# Editing a minibinder against a J domain-containing protein

The target is a J domain-containing protein from Percomorphaceae: MCEAEGKDLYAVLGASSSDSAQQLRHRYQQLVLQYHPDRVRGQGSSESAVKKFLELDAAWRILRDESSRRQYDMQLRERQLKQDWPVDSTVCLEDMSWDEGENVFTFSCRCGGAFIEKQRGVVVCCDTCSLSLYLVKKGI

The starting minibinder is: PSREEARERYRRRYREAKKEYDELLKELEKLDEDGDDDEEYDKIRDKFAKVQLYMLMLKLEEERRLRQ

In silico complex, binder last:
Amino acid sequence: MCEAEGKDLYAVLGASSSDSAQQLRHRYQQLVLQYHPDRVRGQGSSESAVKKFLELDAAWRILRDESSRRQYDMQLRERQLKQDWPVDSTVCLEDMSWDEGENVFTFSCRCGGAFIEKQRGVVVCCDTCSLSLYLVKKGI
Amino acid sequence: PSREEARERYRRRYREAKKEYDELLKELEKLDEDGDDDEEYDKIRDKFAKVQLYMLMLKLEEERRLRQ
């Protein structure tokens, strides 16, 4: 399933995208101590602790590096904008036009711009205005 | 390996890892107090995280063995 795709790394660290690198480090540090092996008790708790620790470590490795963090912040903003934008209409892939020159599917926007399918999931945004489409793929 | 041998191996490995964990934690606390060597801090933190993960995996493995 798309658990990693939908996961907010800042939420994993209990932090905000506005936090400094030092603040993120401290938050990571505090959370990791909660999964100290001596404190993990009960049936199944070690498996849960391993899973959570790996999640924390993965988030930290991305957010501690300035380049990776900037790339993630751009991806996060794109995803949040898609989640918050009202979808203006639904279009099947077979209703889009194929552009042989660029090898992409396109659909004209009423503003004069175009929706260009770039494999960004099921929501495609106009390249000119804020309108969006929900792309439906025919069949299974 | 026998169940008793496996348990002793687990205890030995956990003890050895715990020593390294404790040493790395002290090092991180010193670097955090000094406050200006982020590269060294991250290097030690990475090693610390690996040791902590190793300890968690040892515990999980032992729990699975005992569940049989």
């Amino acid at each position: 399933m798309c658990e990693a795709e939908g996961k907010d790394l800042y939420a994993v660290l209990g932090a905000s995208s506005s936090d400094s690198a030092q603040q993120l480090r401290h938050r990571y540090q505090q959370l990791v101590l909660q999964y100290h092996p001596d404190r993990v008790r009960g049936q199944g708790s070690s498996e849960s602790a391993v899973k959570k620790f790996l999640e924390l470590d993965a988030a930290w490795r991305i957010l501690r590096d300035e380049s990776s963090r900037r790339q993630y912040d751009m991806q996060l903003r794109e995803r949040q904008l898609k989640q918050d934008w009202p979808v203006d209409s639904t279009v099947c892939l077979e209703d889009m036009s194929w552009d042989e020159g660029e090898n992409v599917f396109t659909f004209s926007c009423r503003c004069g711009g175009a929706f260009i399918e770039k494999q960004r999931g099921v929501v495609v945004c106009c390249d000119t205005c804020s309108l969006s489409l929900y792309l439906v793929k025919k069949g299974i | 390996p026998s169940r008793e041998e496996a348990r002793e191996r687990y205890r030995r490995r956990y003890r050895e890892a715990k020593k390294e964990y404790d040493e790395l934690l002290k090092e991180l606390e010193k670097l955090d107090e000094d406050g200006d060597d982020d590269e060294e801090y991250d290097k030690i933190r990475d090693k610390f995280a690996k040791v902590q993960l190793y300890m968690l995996m040892l515990k999980l493995e032992e729990e699975r063995r005992l569940r049989q």

All structures and binding outcomes here are predictions from modeled complexes, not measurements.

## Around the rim of the interface

After the binder edits D42Y, M55W and R64H, does binding go down? Yes, predicted binding falls sharply. Originally, binder M55 rests against target P37, while binder D42 and R64 only graze the target. The variant cannot be placed reliably, so no contact or single edit explains the loss.

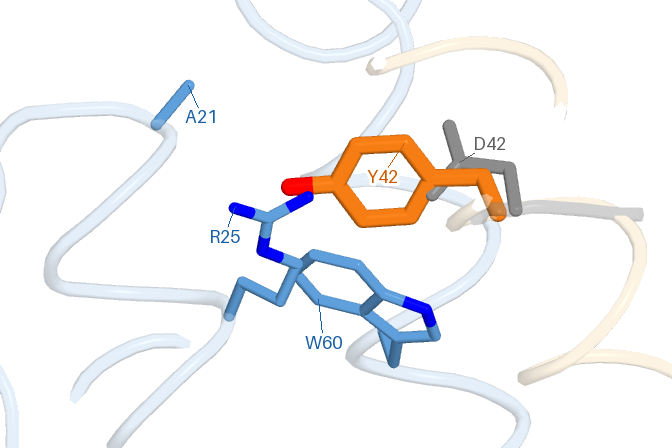
D42Y laid onto the earlier design's pose, with the old side chain gray, the new one orange, and target A21, R25 and W60 blue. These views use one predicted model apiece and draw its polar contacts as dashes; the discussion ignores those that don't recur across predictions.

What does L60F mean for target engagement? Engagement is predicted to weaken. Leucine and phenylalanine both lie against target S46 and E47, so the contacts give no clear cause. A rigid ring may fit this polar spot less comfortably.

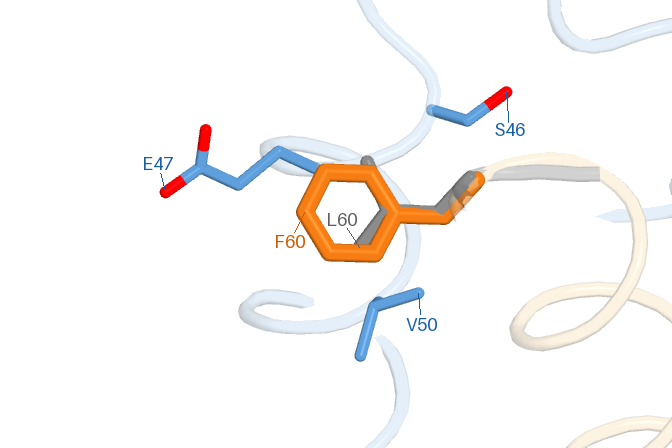
L60F with target S46, E47 and V50.

How is binding affected by Y14F, D32N and R45K? Very negatively, in the prediction. Beforehand, binder Y14 touches target P37 and hydrogen-bonds to target D38, binder R45 lies along target Y28 and Q29, and binder D32 makes little contact. Phenylalanine lacks tyrosine's hydrogen-bonding hydroxyl, which may matter, but the variant has no dependable pose to confirm this.

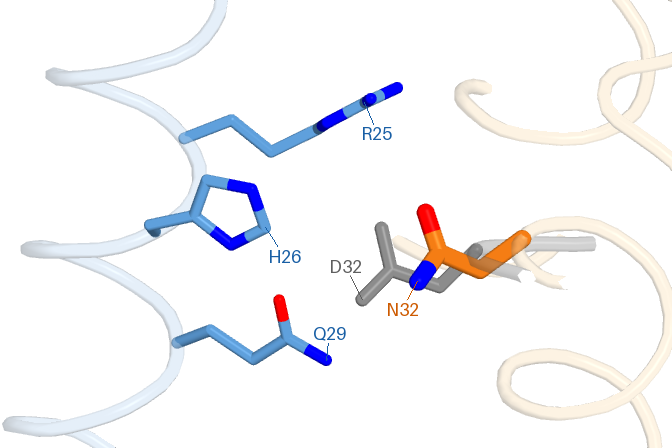
D32N laid onto the earlier design's pose, with target R25, H26 and Q29.

## The surface around target V32 and F53

Should Y21H, D38H and A49L be a priority when choosing binders to make? No, predicted binding falls, and the starting design remains the running best. Binder position 21 nearly loses target H36, and binder position 38 gives up its salt bridge to target R25. Where binder A49 meets target F53, leucine instead meets target Q29, V32 and L33. The whole binder shifts, perhaps to accommodate the extra bulk, though the edits' effects cannot be separated.

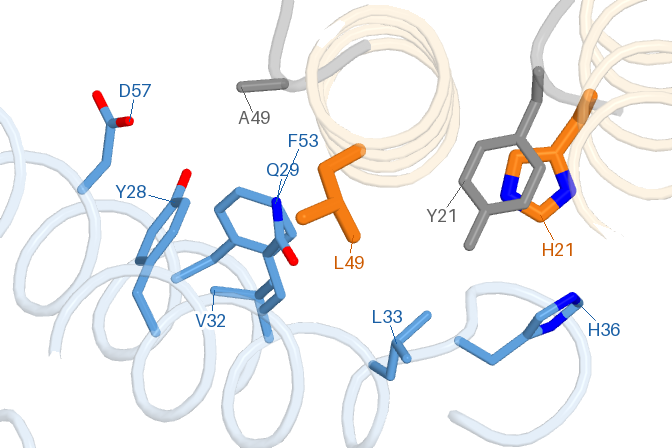
A49L and Y21H with target Q29, V32, L33, H36 and F53.

In which direction does Q52H shift affinity? Upward, by prediction, and this variant becomes the running best. Binder Q52 touches target F53 and hydrogen-bonds to the backbone of target V32 and Y35. Histidine keeps the F53 contact and the Y35 bond while nestling against target V32 and P37. Its ring plausibly fills this site better while still offering a polar nitrogen. Elsewhere, binder D32 gains a salt bridge to target R25, and binder Y21 reaches target P37.

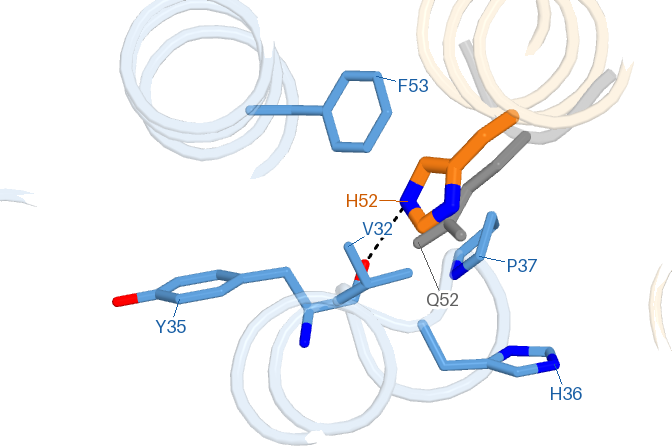
Q52H with target V32, Y35, H36, P37 and F53.

Does the R45H variant bind more tightly or more loosely than the running best? Neither; it is predicted to bind about as well and is not kept. Histidine preserves arginine's contact with target Y28 and adds a hydrogen bond to it. Arginine's positive charge therefore seems dispensable, though the extra bond brings no clear gain.

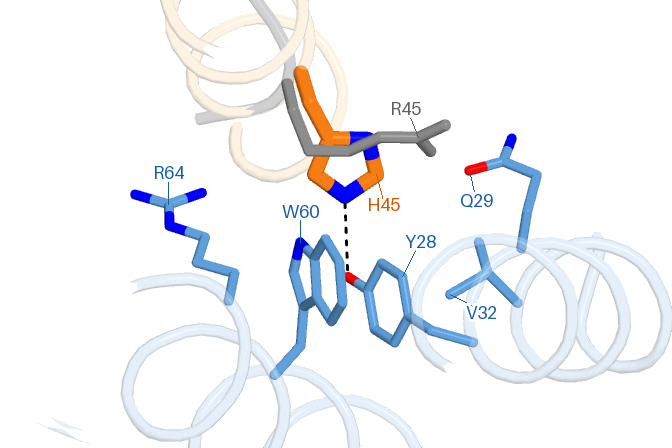
R45H with target Y28, Q29, V32, W60 and R64.

Does binding drop after F48Y? No, predicted binding stays level, and the binder retains F48. Either ring leans on target V32, and the added hydroxyl finds no target partner, which suggests that the ring supplies what this nonpolar contact needs.

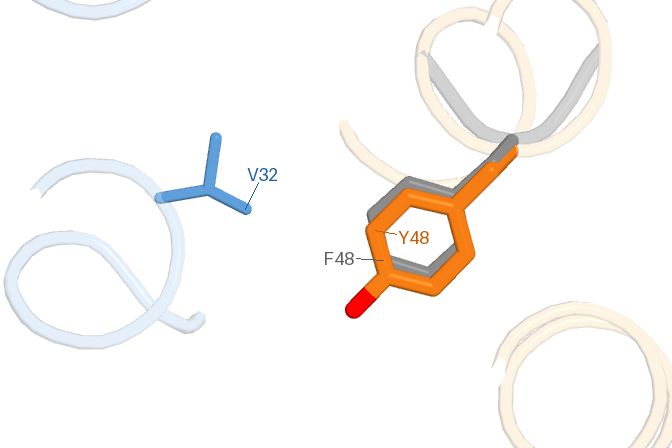
F48Y with target V32.

What is the consequence of A49M for target engagement? Much weaker engagement is expected. Binder A49 touches only target F53, whereas methionine also reaches target Y28, V32 and D57. However, packing is lost between binder K18 and target D38, and between binder Y21 and target P37. As with leucine earlier, a larger side chain may disturb a close fit, so more contacts need not mean a better interface.

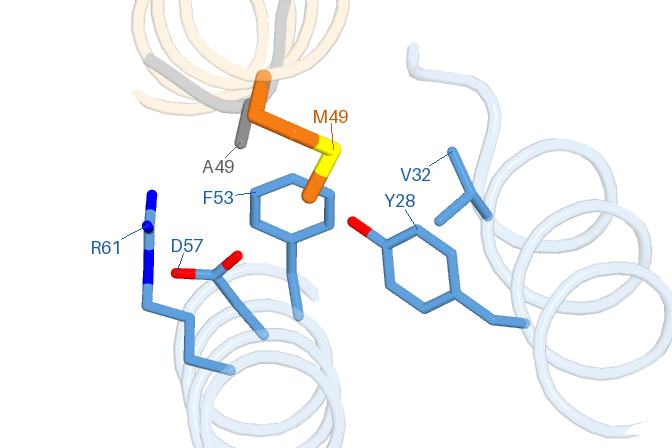
A49M with target Y28, V32, F53, D57 and R61.

How do D46S, H52V and L60M affect binding? Negatively, as modeled. Serine cannot replace the salt bridges from binder D46 to target R61 and R64. Binder V52 touches target Y35 and F53 but loses the backbone hydrogen bond and the contacts with target V32 and P37. Binder M60 keeps leucine's partners, while binder K18 loses its salt bridge to target D38. Any of these changes could contribute.

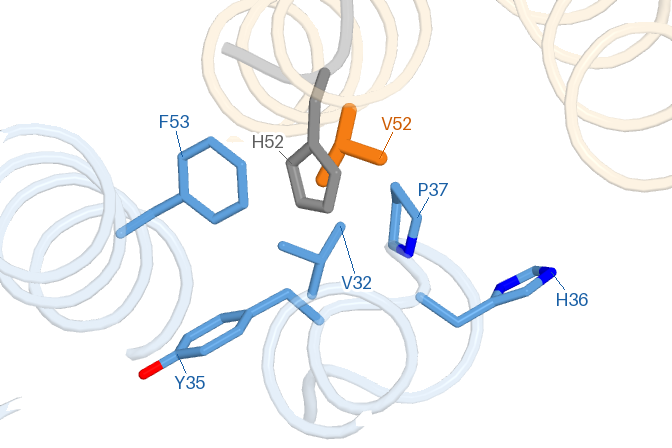
H52V with target V32, Y35, H36, P37 and F53.

Is L53A worth prioritizing? No, computed binding falls steeply, leaving Q52H as the only edit carried so far. Binder L53 spans target F53 and L54, but alanine reaches only the former. This hydrophobic patch probably needs a larger nonpolar side chain to cover it.

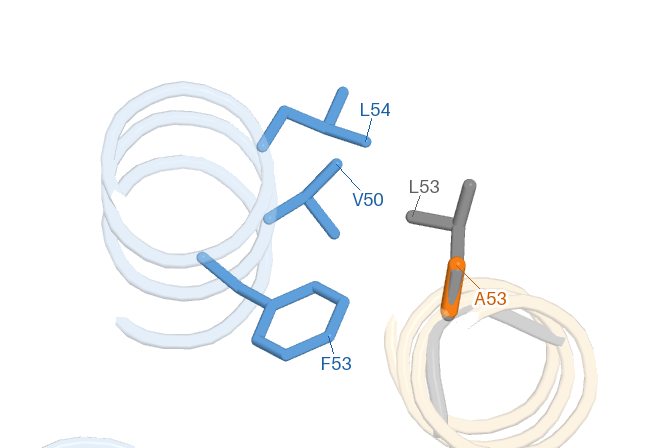
L53A with target V50, F53 and L54.

## The helical face from target R25 to R64

Which way do Y10F, D42N and R45N move affinity? Predicted affinity rises, and all three join Q52H in the running best. Binder position 10 has no lasting target contact either way, and binder position 42 stays against target R64. Binder N45 keeps arginine's contact with target Y28 and adds hydrogen bonds to target Y28, W60 and R64. An amide can both donate and accept such bonds, making it a plausible source of the gain, although R45N is not tested alone.

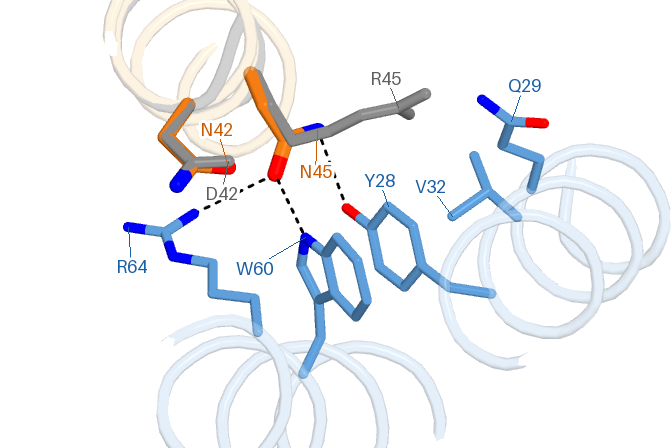
R45N and D42N with target Y28, Q29, V32, W60 and R64.

With Y21I, Y41T and R67V, is binding tighter or looser than in the running best? Far looser, according to the prediction. Binder Y21 covers target H36 and P37, while isoleucine only brushes H36. Binder T41 still meets target R25 but lacks tyrosine's hydrogen bond to target Q29. Binder position 67 remains marginal, so the lost reach of one or both tyrosines is the likelier cause.

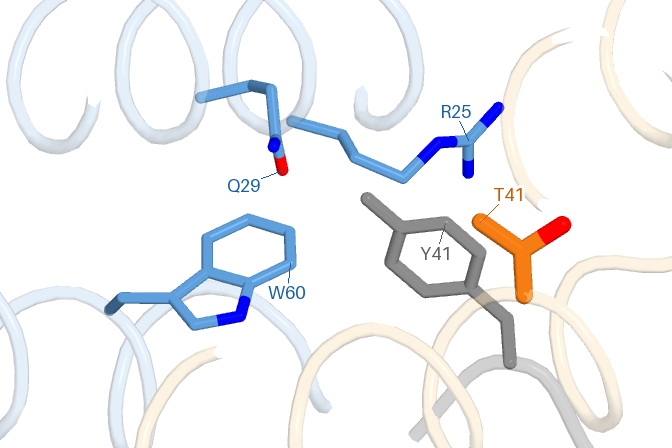
Y41T with target R25, Q29 and W60.

## Target P37 and the binder's outer surface

Does binding decrease with M55N? Yes, predicted binding drops a long way. Binder M55 sits against target P37, which the shorter, polar asparagine hardly reaches. Binder Y14 and K59 also lose hydrogen bonds to the backbone of target D38 and V40, respectively. Methionine's flexible, nonpolar chain may help seat this whole region, a role that bulky tryptophan might also fill poorly.

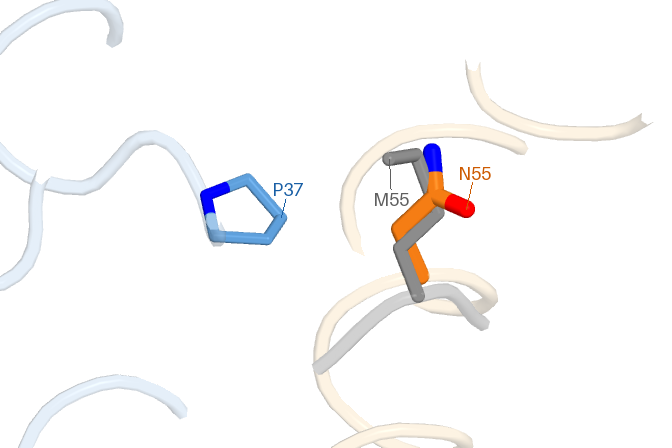
M55N with target P37.

What follows for target engagement from E16A? Essentially no change is predicted, and the edit is left behind. Neither glutamate nor alanine at this binder position keeps a contact with the target, which probably explains the indifference.

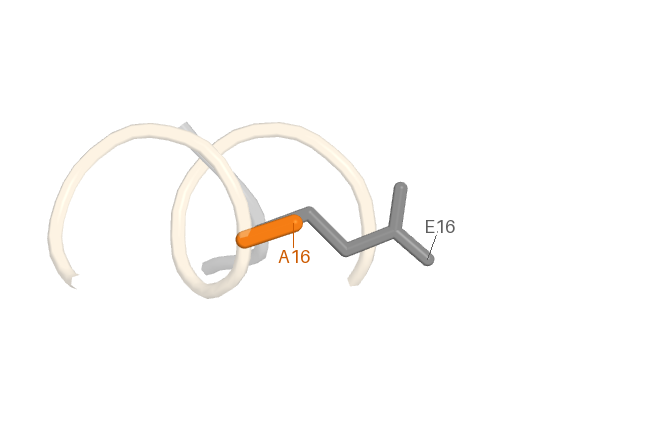
E16A, with no target residue near enough to be drawn.

## Between target Q29 and the loop at H36

How does binding respond to D32E, H52F and K59V? Hardly at all in the prediction, so the running best stands. Binder position 32 trades a salt bridge with target R25 for a hydrogen bond to target Q29. Binder F52 lacks histidine's hydrogen bond but fits against target V32, Y35, H36, P37 and F53. Binder V59 touches target R41 and S46 in place of lysine's bonds to the backbone of target P37 and V40. New packing may offset the lost polar contacts.

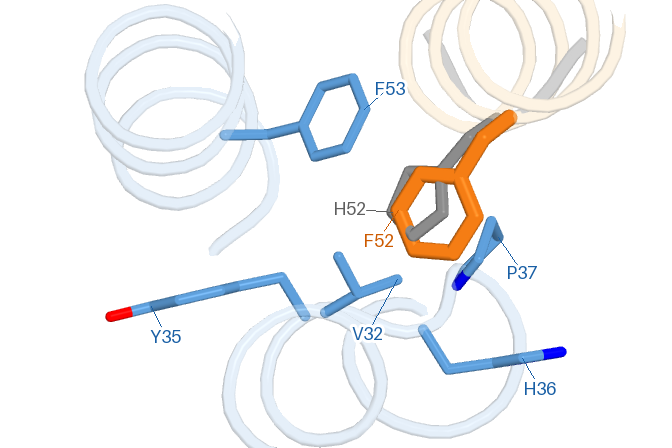
H52F with target V32, Y35, H36, P37 and F53.

Should N45Q take priority? There is no particular reason; predicted binding is about the same, and binder N45 stays. Glutamine still touches target Y28 and hydrogen-bonds to target W60, but exchanges the bonds to target Y28 and R64 for one to target Q29. Binder Y41 loses its own bond to that residue. Either amide appears to suit the site.

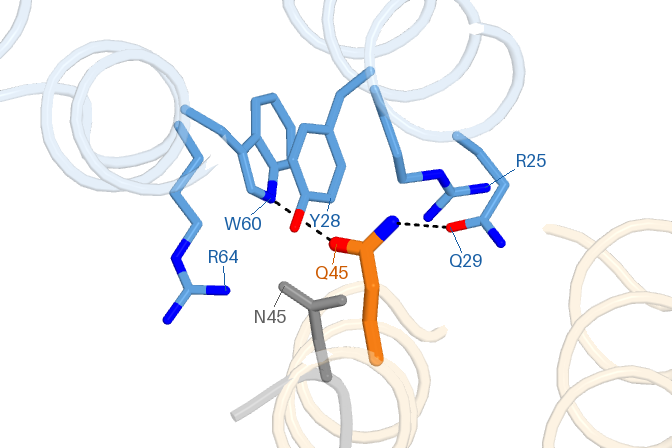
N45Q with target R25, Y28, Q29, W60 and R64.

## The whole interface

The overall best design carries Y10F, D42N, R45N and Q52H, and is predicted to bind far better than the start.

Its sequence is: PSREEARERFRRRYREAKKEYDELLKELEKLDEDGDDDEEYNKINDKFAKVHLYMLMLKLEEERRLRQ

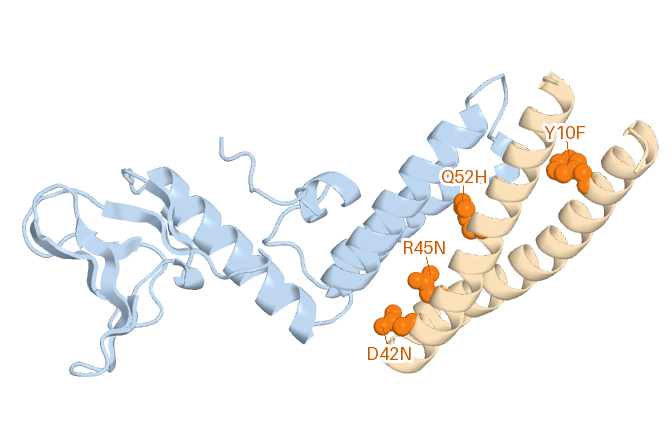
The final complex, with the target pale blue, the binder pale orange, and side chains that differ from the start as orange spheres.

The predictions favor a binder that covers target P37, F53 and L54 with well-sized side chains: a small alanine at binder position 49, longer nonpolar residues at 53 and 55, and a ring at 52. Histidine helps there on its own, and phenylalanine is tolerated alongside other edits.

Around that core, they favor an amide at binder position 45, facing target Y28 and W60. They also support keeping binder tyrosines 14, 21 and 41, and the acidic binder D38 and D46 opposite the target's arginines, though these preferences rest largely on combined edits.

The changes to avoid, by these predictions, are adding bulk at binder position 49, trimming 53, making 55 short and polar, and replacing the leucine at 60 with phenylalanine.